# Shaping a Nanobody Interface on Mini-Ribonuclease 3

The target was Mini-ribonuclease 3 from Cyanophyceae, a member of the RNase III family of RNA-cutting enzymes. Its binding site combined helices and loops, with acidic side chains alongside nonpolar surface and exposed backbone.

Target sequence: MFEDVGLLQKSLTPQQLRQLSPISLAYVGDAVYELYVRQHYLFPPRRTHHYHQQVVAQVRAERQAEQLHAIQTDLTDEERDVIRRGRNATVRSPKRLDPKTYQEATGLEALIGYLYLTDSERLFELLSRFTFDDEGDD

Starting nanobody (VHH), 114 residues: QVQLVESGGGLVQAEGSLRLSCLVSGDALERYAMGWYRQAPGKQREFVARITVLGSTNYADSVRGRFTISKDNSKKTLYLQMGSLQPEDTAVYYCRLLGGNGYWGQGTQVTVSS

Here is the predicted structure of the unmutated complex.
């Protein structure tokens, strides 16, 4: 067991990683991406309603699909494979979402989850390439 | 806390070869991506090579084709095989854990004489 961070996360062996479903990676990635977006808008302080609206606009599946397209040429073959597995693991989308958009968002989240567990340097390198809408005041 | 200890540096003639080793404490080598970096005198530390948990490798353009990163999880050791060495490869080489808290080794000196 890798113990330098205590209770924050449990690292995985290569065998354990290969056993994880892409959907499980995407669940982790969803949380990591949202945390990143929330921190981005945390300053300057805003009323909670406006803060929430800014975050929601950036974490929705349509925006995630756009972010994936923007970084696609910068990905390694391994990273593309993780994204592909995320896309392919989901055959049913929420009724309100275009299936292709949902699959692309899930693919990005699976990649983010994978890198969160294995390569935080690469994770932050990719996250830093994302752009977010106007940070100005209302 | 993860300990990273590099070895295998030294003085070598141009066109020569060296193999660097990095001993990694605990289970970190098998659970995180690992990298080699180097810093020449008066320059910023630069990326050399990376190996992922699943075994994929990436190299800086300046070393591609001459250097090979590898690891042996049973020996808890990361390697950098360096071939066709040139004076410009002279630097302190650092092992780095690329996940978790992002630890660095203390470095090993490589000097390539013309």
């Amino acid at each position: 067991m890798f113990e330098d961070v205590g209770l924050l996360q449990k690292s995985l062996t290569p065998q354990q990683l290969r056993q994880l479903s892409p959907i499980s990676l995407a669940y982790v990635g969803d949380a990591v991406y949202e945390l990143y977006v929330r921190q981005h808008y945390l300053f300057p302080p805003r009323r909670t309603h406006h803060y929430h609206q800014q975050v929601v606009a950036q974490v929705r599946a349509e925006r995630q699909a756009e972010q994936l397209h923007a970084i696609q040429t910068d990905l390694t073959d391994e990273e593309r494979d993780v994204i592909r597995r995320g896309r392919n693991a989901t055959v049913r989308s929420p009724k309100r979402l275009d299936p292709k958009t949902y699959q692309e968002a899930t693919g990005l989240e699976a990649l983010i989850g994978y890198l969160y567990l294995t390569d935080s340097e690469r994770l932050f390198e990719l996250l830093s390439r994302f752009t977010f809408d106007d940070e100005g005041d209302d | 806390q993860v300990q990273l200890v590099e070895s295998g540096g030294g003085l070598v003639q141009a066109e020569g070869s060296l193999r660097l080793s990095c001993l990694v404490s605990g289970d970190a080598l098998e659970r995180y991506a690992m990298g080699w970096y180097r810093q020449a005198p008066g320059k910023q530390r630069e990326f050399v090579a990376r190996i992922t948990v699943l075994g994929s490798t990436n190299y800086a353009d300046s070393v591609r084709g001459r250097f090979t990163i590898s690891k042996d999880n049973s020996k808890k050791t990361l390697y950098l095989q360096m071939g066709s060495l040139q004076p410009e490869d002279t630097a302190v080489y650092y092992c780095r854990l690329l996940g978790g808290n992002g630890y660095w080794g203390q470095g090993t000196q490589v000097t390539v004489s013309s």

Residues are numbered sequentially along each chain, without an antibody numbering scheme. All structures and outcomes here are computed predictions, plausible but untested by experiment.

At the start, the binder's first recognition loop, CDR1, met target residues S11 to T13, T118 and D119. CDR2 gathered around target E78, and CDR3 ran alongside target S120 and E121. Each candidate carried two swaps and was compared with the parent, the best design up to that point.

## The three loops at the acidic surface

Following A33Y/V53W, the target was predicted to be bound far worse than by the parent. Binder A33 had made a backbone hydrogen bond to target T118, while binder V53 rested against target P14 and T118. The candidate could not be placed reliably, suggesting too little room for one or both rings.

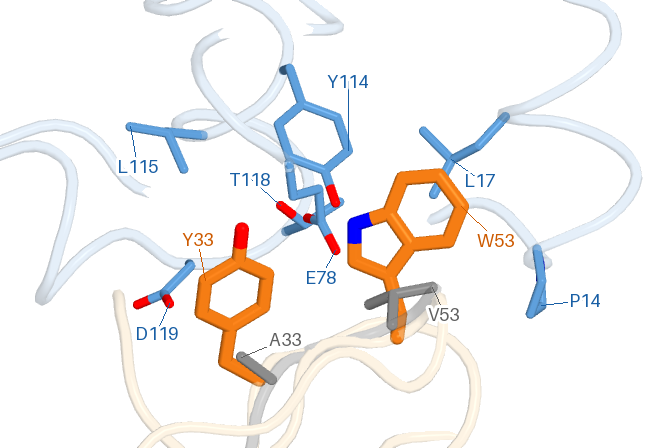
A33Y/V53W is laid onto the parent's pose near target P14, T118 and D119, with old side chains gray, new ones orange and target residues blue. Here and below, any dashes link polar atoms that lie close in one sampled model; the discussion ignores those that don't recur across predictions.

The next change was L98I/G99N, and the predicted outcome for binding was a steep decline. The backbone of binder L98 had paired with that of target S120 and E121, with binder G99 just grazing the surface. No dependable pose emerged. Branching near the backbone, or losing glycine's flexibility, may have disturbed this part of CDR3.

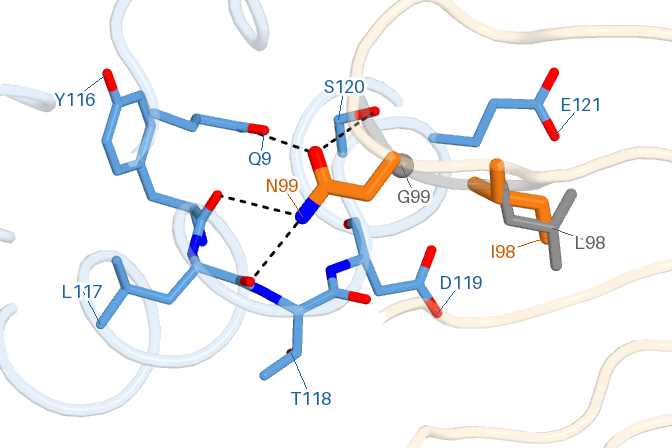
L98I/G99N is shown beside target D119, S120 and E121.

Set against the parent, L54K/S56V was computed to bind far worse. In CDR2, L54 had leaned on target R18, E78 and Y114, and binder S56 had hydrogen-bonded to that same glutamate. The new arrangement was uncertain, but valine lacks serine's hydroxyl, and lysine may have been repelled by target R18.

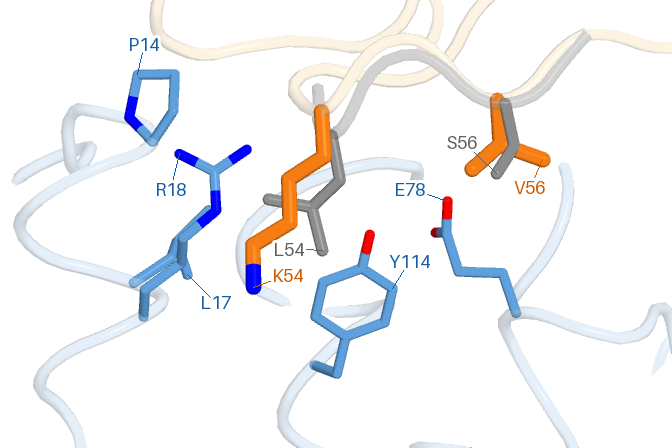
L54K/S56V is overlaid on the parent's pose near target R18, E78 and Y114.

Modelled engagement of the target by the L98H/Y103H candidate intensified greatly, and it became the parent. Binder H98 added a hydrogen bond to target D119 and kept the backbone pairing with target S120, though not with E121. Binder R96 settled against its salt-bridge partner, target E121, and binder G99 gained a backbone bond to target S120. Histidine's polar ring plausibly suited this acidic patch. Binder H103 made no lasting contact, but its contribution could not be separated.

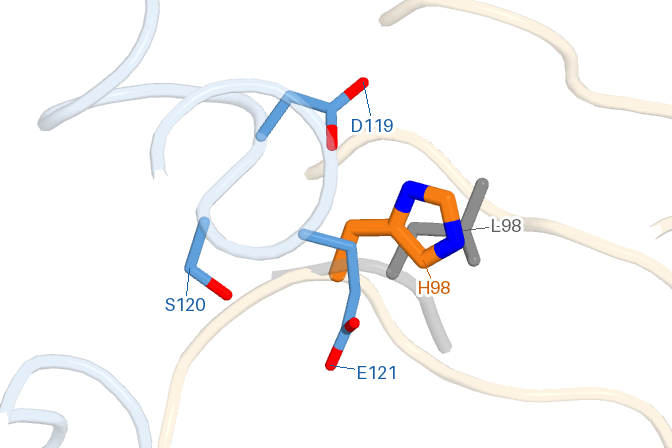
L98H is shown with target D119, S120 and E121.

The takeaway for S56R/H98R was that predicted binding deteriorated sharply. Binder R98 formed salt bridges with target D119 and E121, and binder Y37 gained a hydrogen bond to the latter. However, binder position 56 lost its hydrogen bond to target E78, as did binder G99 to target S120. These contacts did not fully explain so large a decline, but complementary charge was evidently insufficient.

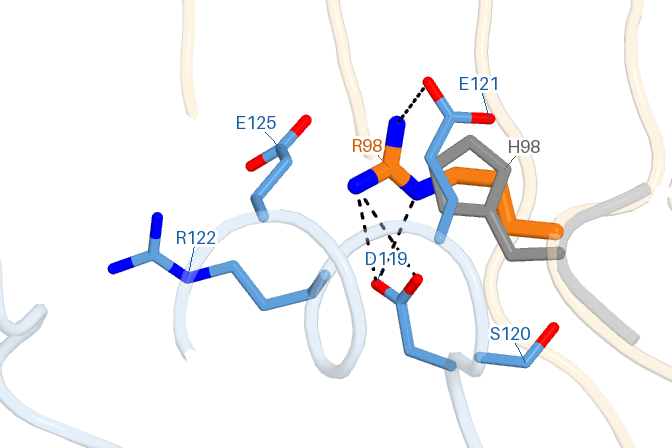
H98R is shown with target D119, E121 and R122.

Following T52F/L54Y, the target was expected to be bound much more weakly than by the parent. Binder T52 had hydrogen-bonded to target E78, while binder L54 lay against target L17, E78 and Y114. No trustworthy pose was found, perhaps because the swaps removed that bond and crowded CDR2.

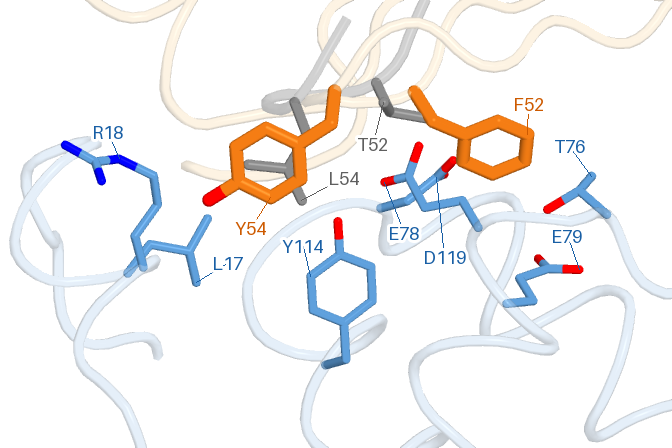
T52F/L54Y is shown near target L17, E78 and Y114.

## CDR1 and CDR3 along the target's loops

The binder was next changed by Y32F/H98Y, and the computed outcome was a large decline in binding. Binder Y32 had contacted target S11 and T118, and binder H98 had bonded to target D119. The candidate's placement was unresolved. Either the missing hydroxyl at 32 or the longer side chain at 98 could have been responsible.

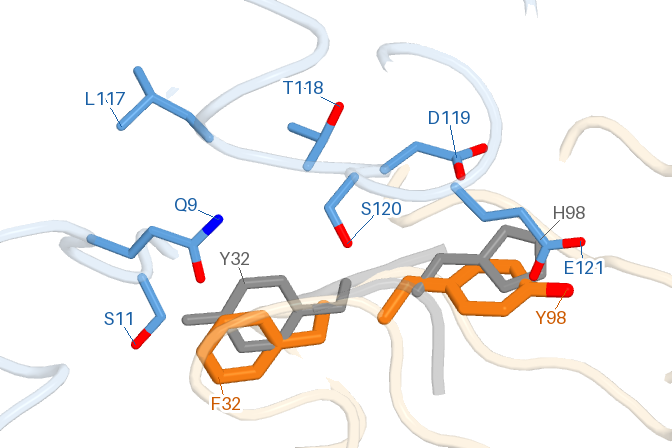
Y32F/H98Y is shown with target S11, T118, D119 and E121.

Compared with the parent, H98Y/G100F came out far worse in predicted binding. Binder G100 had offered a backbone hydrogen bond to target Q9, and the candidate had no convincing pose. Phenylalanine may have restricted the loop, although the accompanying tyrosine could also have accounted for the loss.

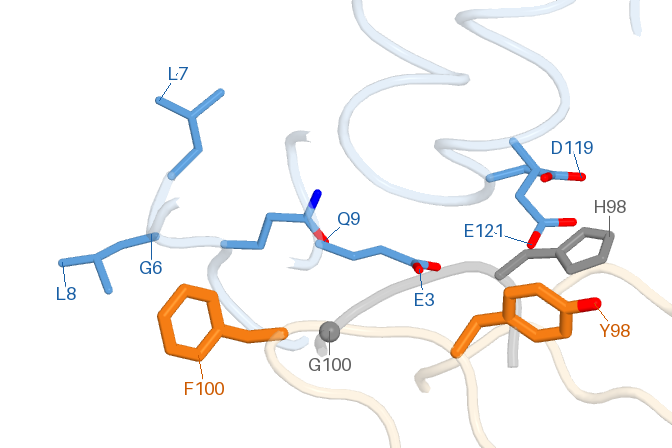
H98Y/G100F is shown near target Q9, D119 and E121.

Predicted engagement by the R31W/H98N candidate waned sharply. Binder W31 still touched target S11 and L12, but lost arginine's hydrogen bonds to target S11 and its contact with T13. Binder N98 kept its backbone bonds to target S120 without hydrogen-bonding to D119, and binder G99 lost its backbone bond. A new bond from binder Y32 to target S11 apparently did not compensate.

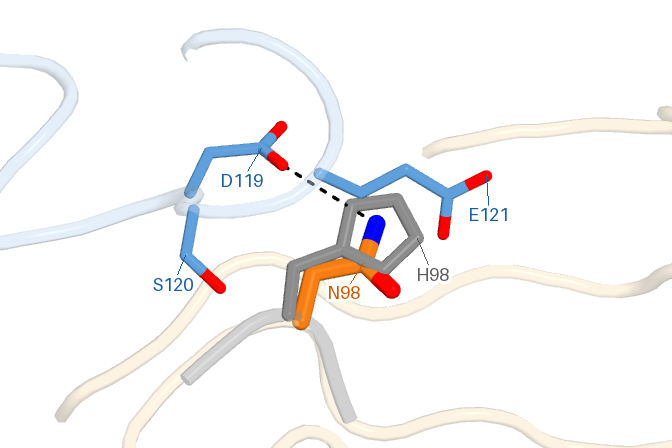
H98N is shown beside target D119, S120 and E121.

For L54F/H98Y, the upshot was a severe deterioration in modelled binding. The swaps replaced the leucine beside target L17, E78 and Y114 and the histidine at target D119, leaving no reliable pose. Tyrosine at 98 had now fared badly with three different partners, which cast suspicion on it without isolating it.

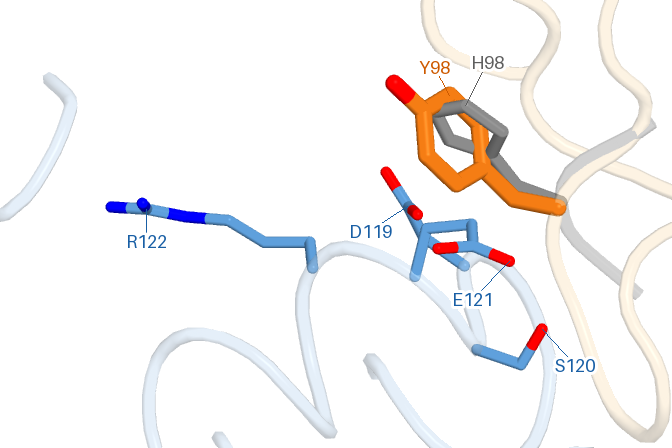
H98Y is laid onto the parent's pose beside target D119 to R122.

Following R31L/G99D, the target was predicted to be bound better than by the parent, and both swaps were carried forward. Binder L31 gave up arginine's hydrogen bonds to target S11 and nestled against target T13, P14 and L17. Binder D27 reached target P14 as binder V53 left it, and binder Y32 moved from target S11 to L117. Binder D99 only brushed target S120, whose hydrogen bond passed to the backbone of binder G100. A better nonpolar fit in CDR1 was a plausible cause, though neither swap was tested alone.

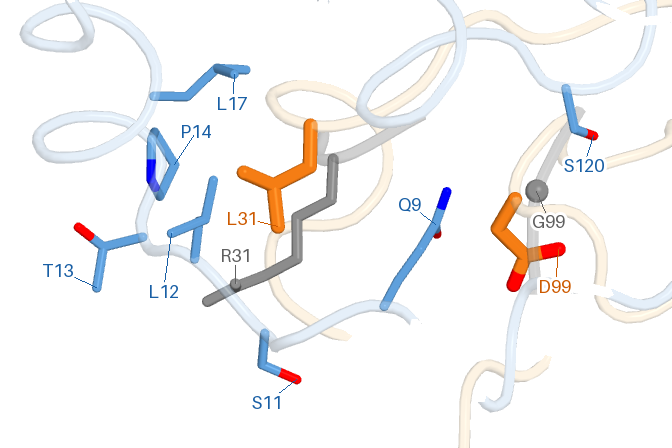
R31L/G99D is shown with target S11, T13, P14, L17 and S120.

## CDR1 and the rim of the site

The change D27S/A33F was made to the new parent, and the predicted outcome was a steep decline in binding. Binder D27 had touched target P14, and binder A33 had sat close against target T118 and D119. As with the earlier tyrosine, a ring at 33 came with an unresolved pose, suggesting that this position needed to stay small.

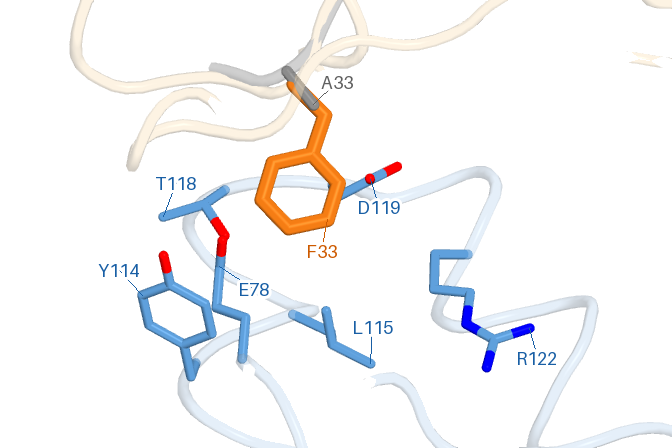
A33F is overlaid on the parent's pose near target Y114, T118 and D119.

Relative to the parent, Y32T/R50S was computed to bind far worse. Binder Y32 had rested on target L117 and T118, whereas threonine only skimmed target S11 and T118. The pose shifted, and target P14 exchanged binder D27, E30 and L31 for V53 and L54. Removing binder R50 from beside the like-charged target R122 might have seemed helpful, but any benefit was apparently outweighed.

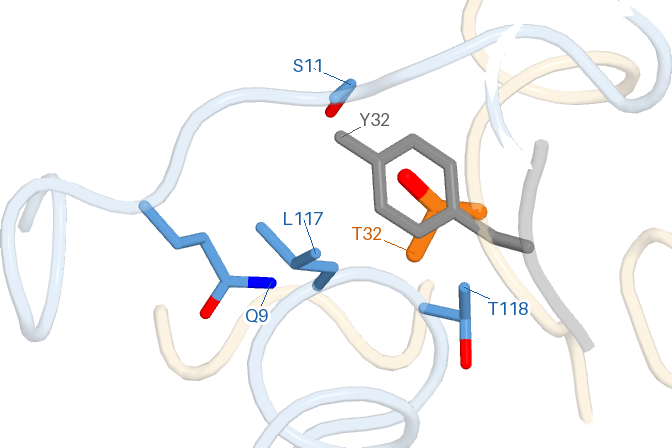
Y32T is shown with target S11, L117 and T118.

Modelled engagement by the L31I/N101Q candidate waned. Binder I31 retained target T13 and P14 but no longer reached L17, while binder position 101 had no persistent contact before or after. Since leucine and isoleucine differ only in branching, the result suggested that shape mattered as well as hydrophobicity.

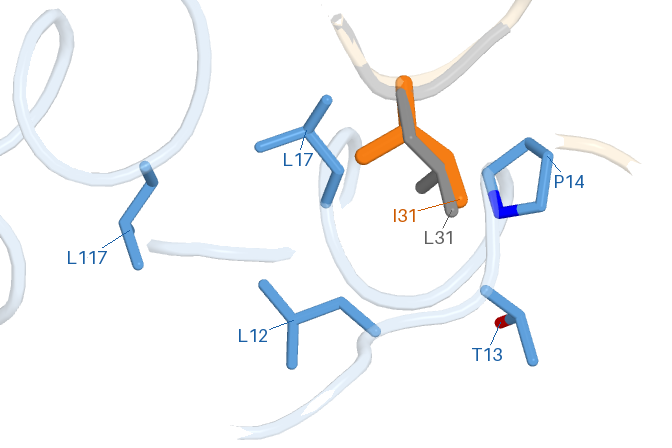
L31I is shown near target T13, P14 and L17.

The takeaway for L31G/N58W was that expected binding deteriorated. Without a side chain, binder G31 lost leucine's hold on target T13, P14 and L17. Binder D27 also left target P14, and binder Y32 traded target L117 for S11. In CDR2, W58 settled against target T76 and binder V53 regained target P14, seemingly too little to offset the CDR1 losses.

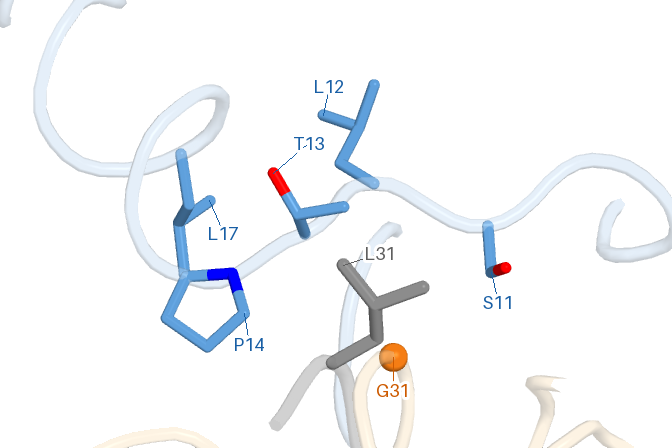
L31G is shown beside target S11, T13, P14 and L17.

Following D27W/G102S, the target was predicted to be bound worse than by the parent. Binder W27 touched target T13 as well as P14, and binder S102 gained contact with target E3. The added contacts did not explain the decline.

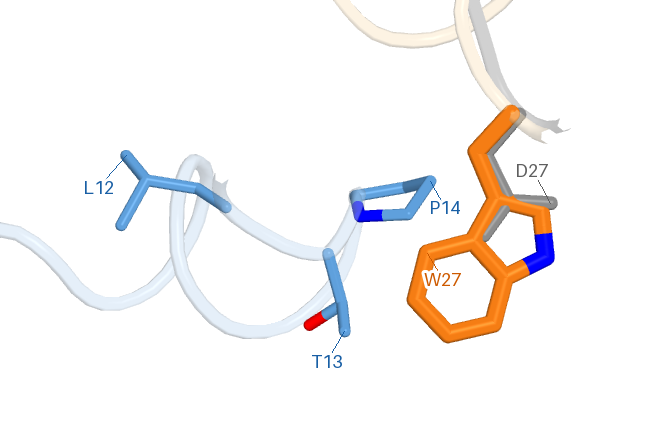
D27W is shown with target L12, T13 and P14.

## The charged stretch from target D119 to R122

The binder was changed by H98T/G100D, and the modelled outcome was a large decline in binding. Binder H98 had bonded to target D119 and S120, and the backbone of binder G100 to target S120. The candidate could not be positioned with confidence. Threonine may have been too short to replace histidine, and aspartate added negative charge near an acidic surface.

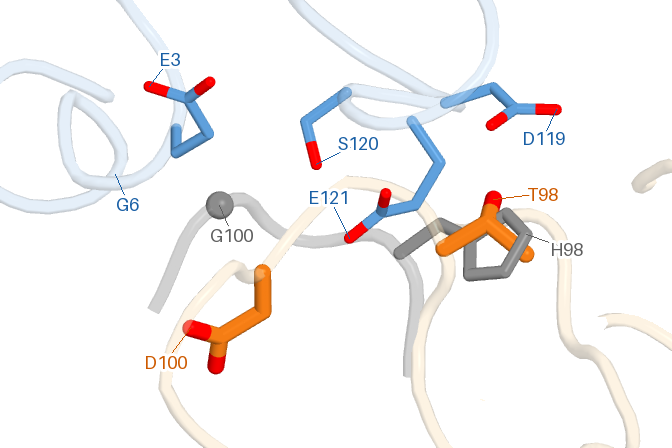
H98T/G100D is laid onto the parent's pose near target E3, D119, S120 and E121.

Against the parent, R50H/R96F was far worse in predicted binding. Binder R50 had lain near target R122, and binder R96 had formed a salt bridge with target E121. No credible pose remained. Phenylalanine cannot form that bridge, a likely cost, although both candidates that replaced R50 fared badly.

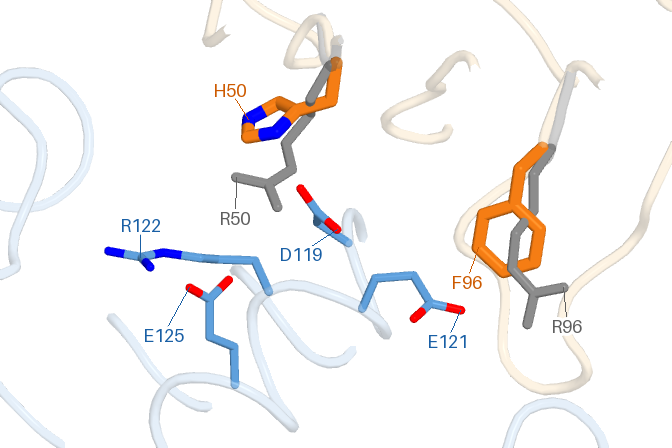
R50H/R96F is overlaid on the parent's pose near target D119, E121 and R122.

## The whole interface

The best design overall carried R31L/L98H/G99D/Y103H. It was predicted to bind far better than the starting nanobody, with moderate confidence in its modelled interface.

Final sequence: QVQLVESGGGLVQAEGSLRLSCLVSGDALELYAMGWYRQAPGKQREFVARITVLGSTNYADSVRGRFTISKDNSKKTLYLQMGSLQPEDTAVYYCRLHDGNGHWGQGTQVTVSS

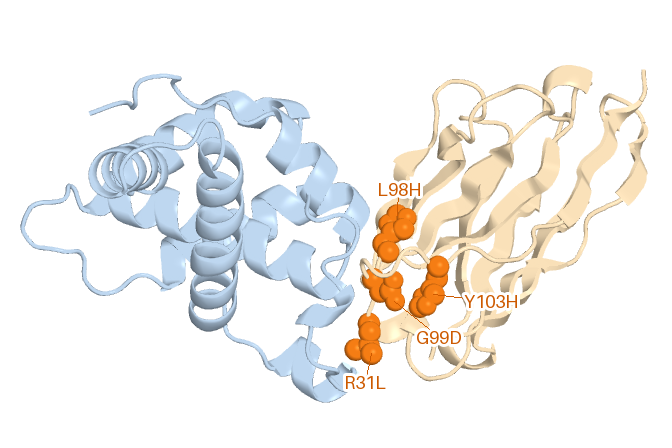
The whole final complex is shown with the target pale blue, the binder pale orange and the side chains that differ from the start as orange spheres.

In CDR1, the predictions favored a fitted, largely nonpolar surface: leucine at 31 against target T13, P14 and L17, tyrosine at 32 against target L117 and T118, and a small alanine at 33 pairing its backbone with target T118. In CDR2, they favored the small hydroxyl side chains of T52 and S56 as partners for target E78, with aliphatic binder residues at 53 and 54.

In CDR3, they favored arginine at 96 for the salt bridge to target E121, histidine at 98 for hydrogen bonds to target D119 and S120, and glycine at 100 for a backbone bond to target S120.

Because the swaps came in pairs, these preferences remain inferences. The predictions argued against aromatic rings at binder positions 33 and 52 to 54, against replacing binder L31, R50, R96 or H98, and against adding charge or bulk merely to gain contacts. They favored side chains that fitted the surface while leaving the two backbones close enough to bond.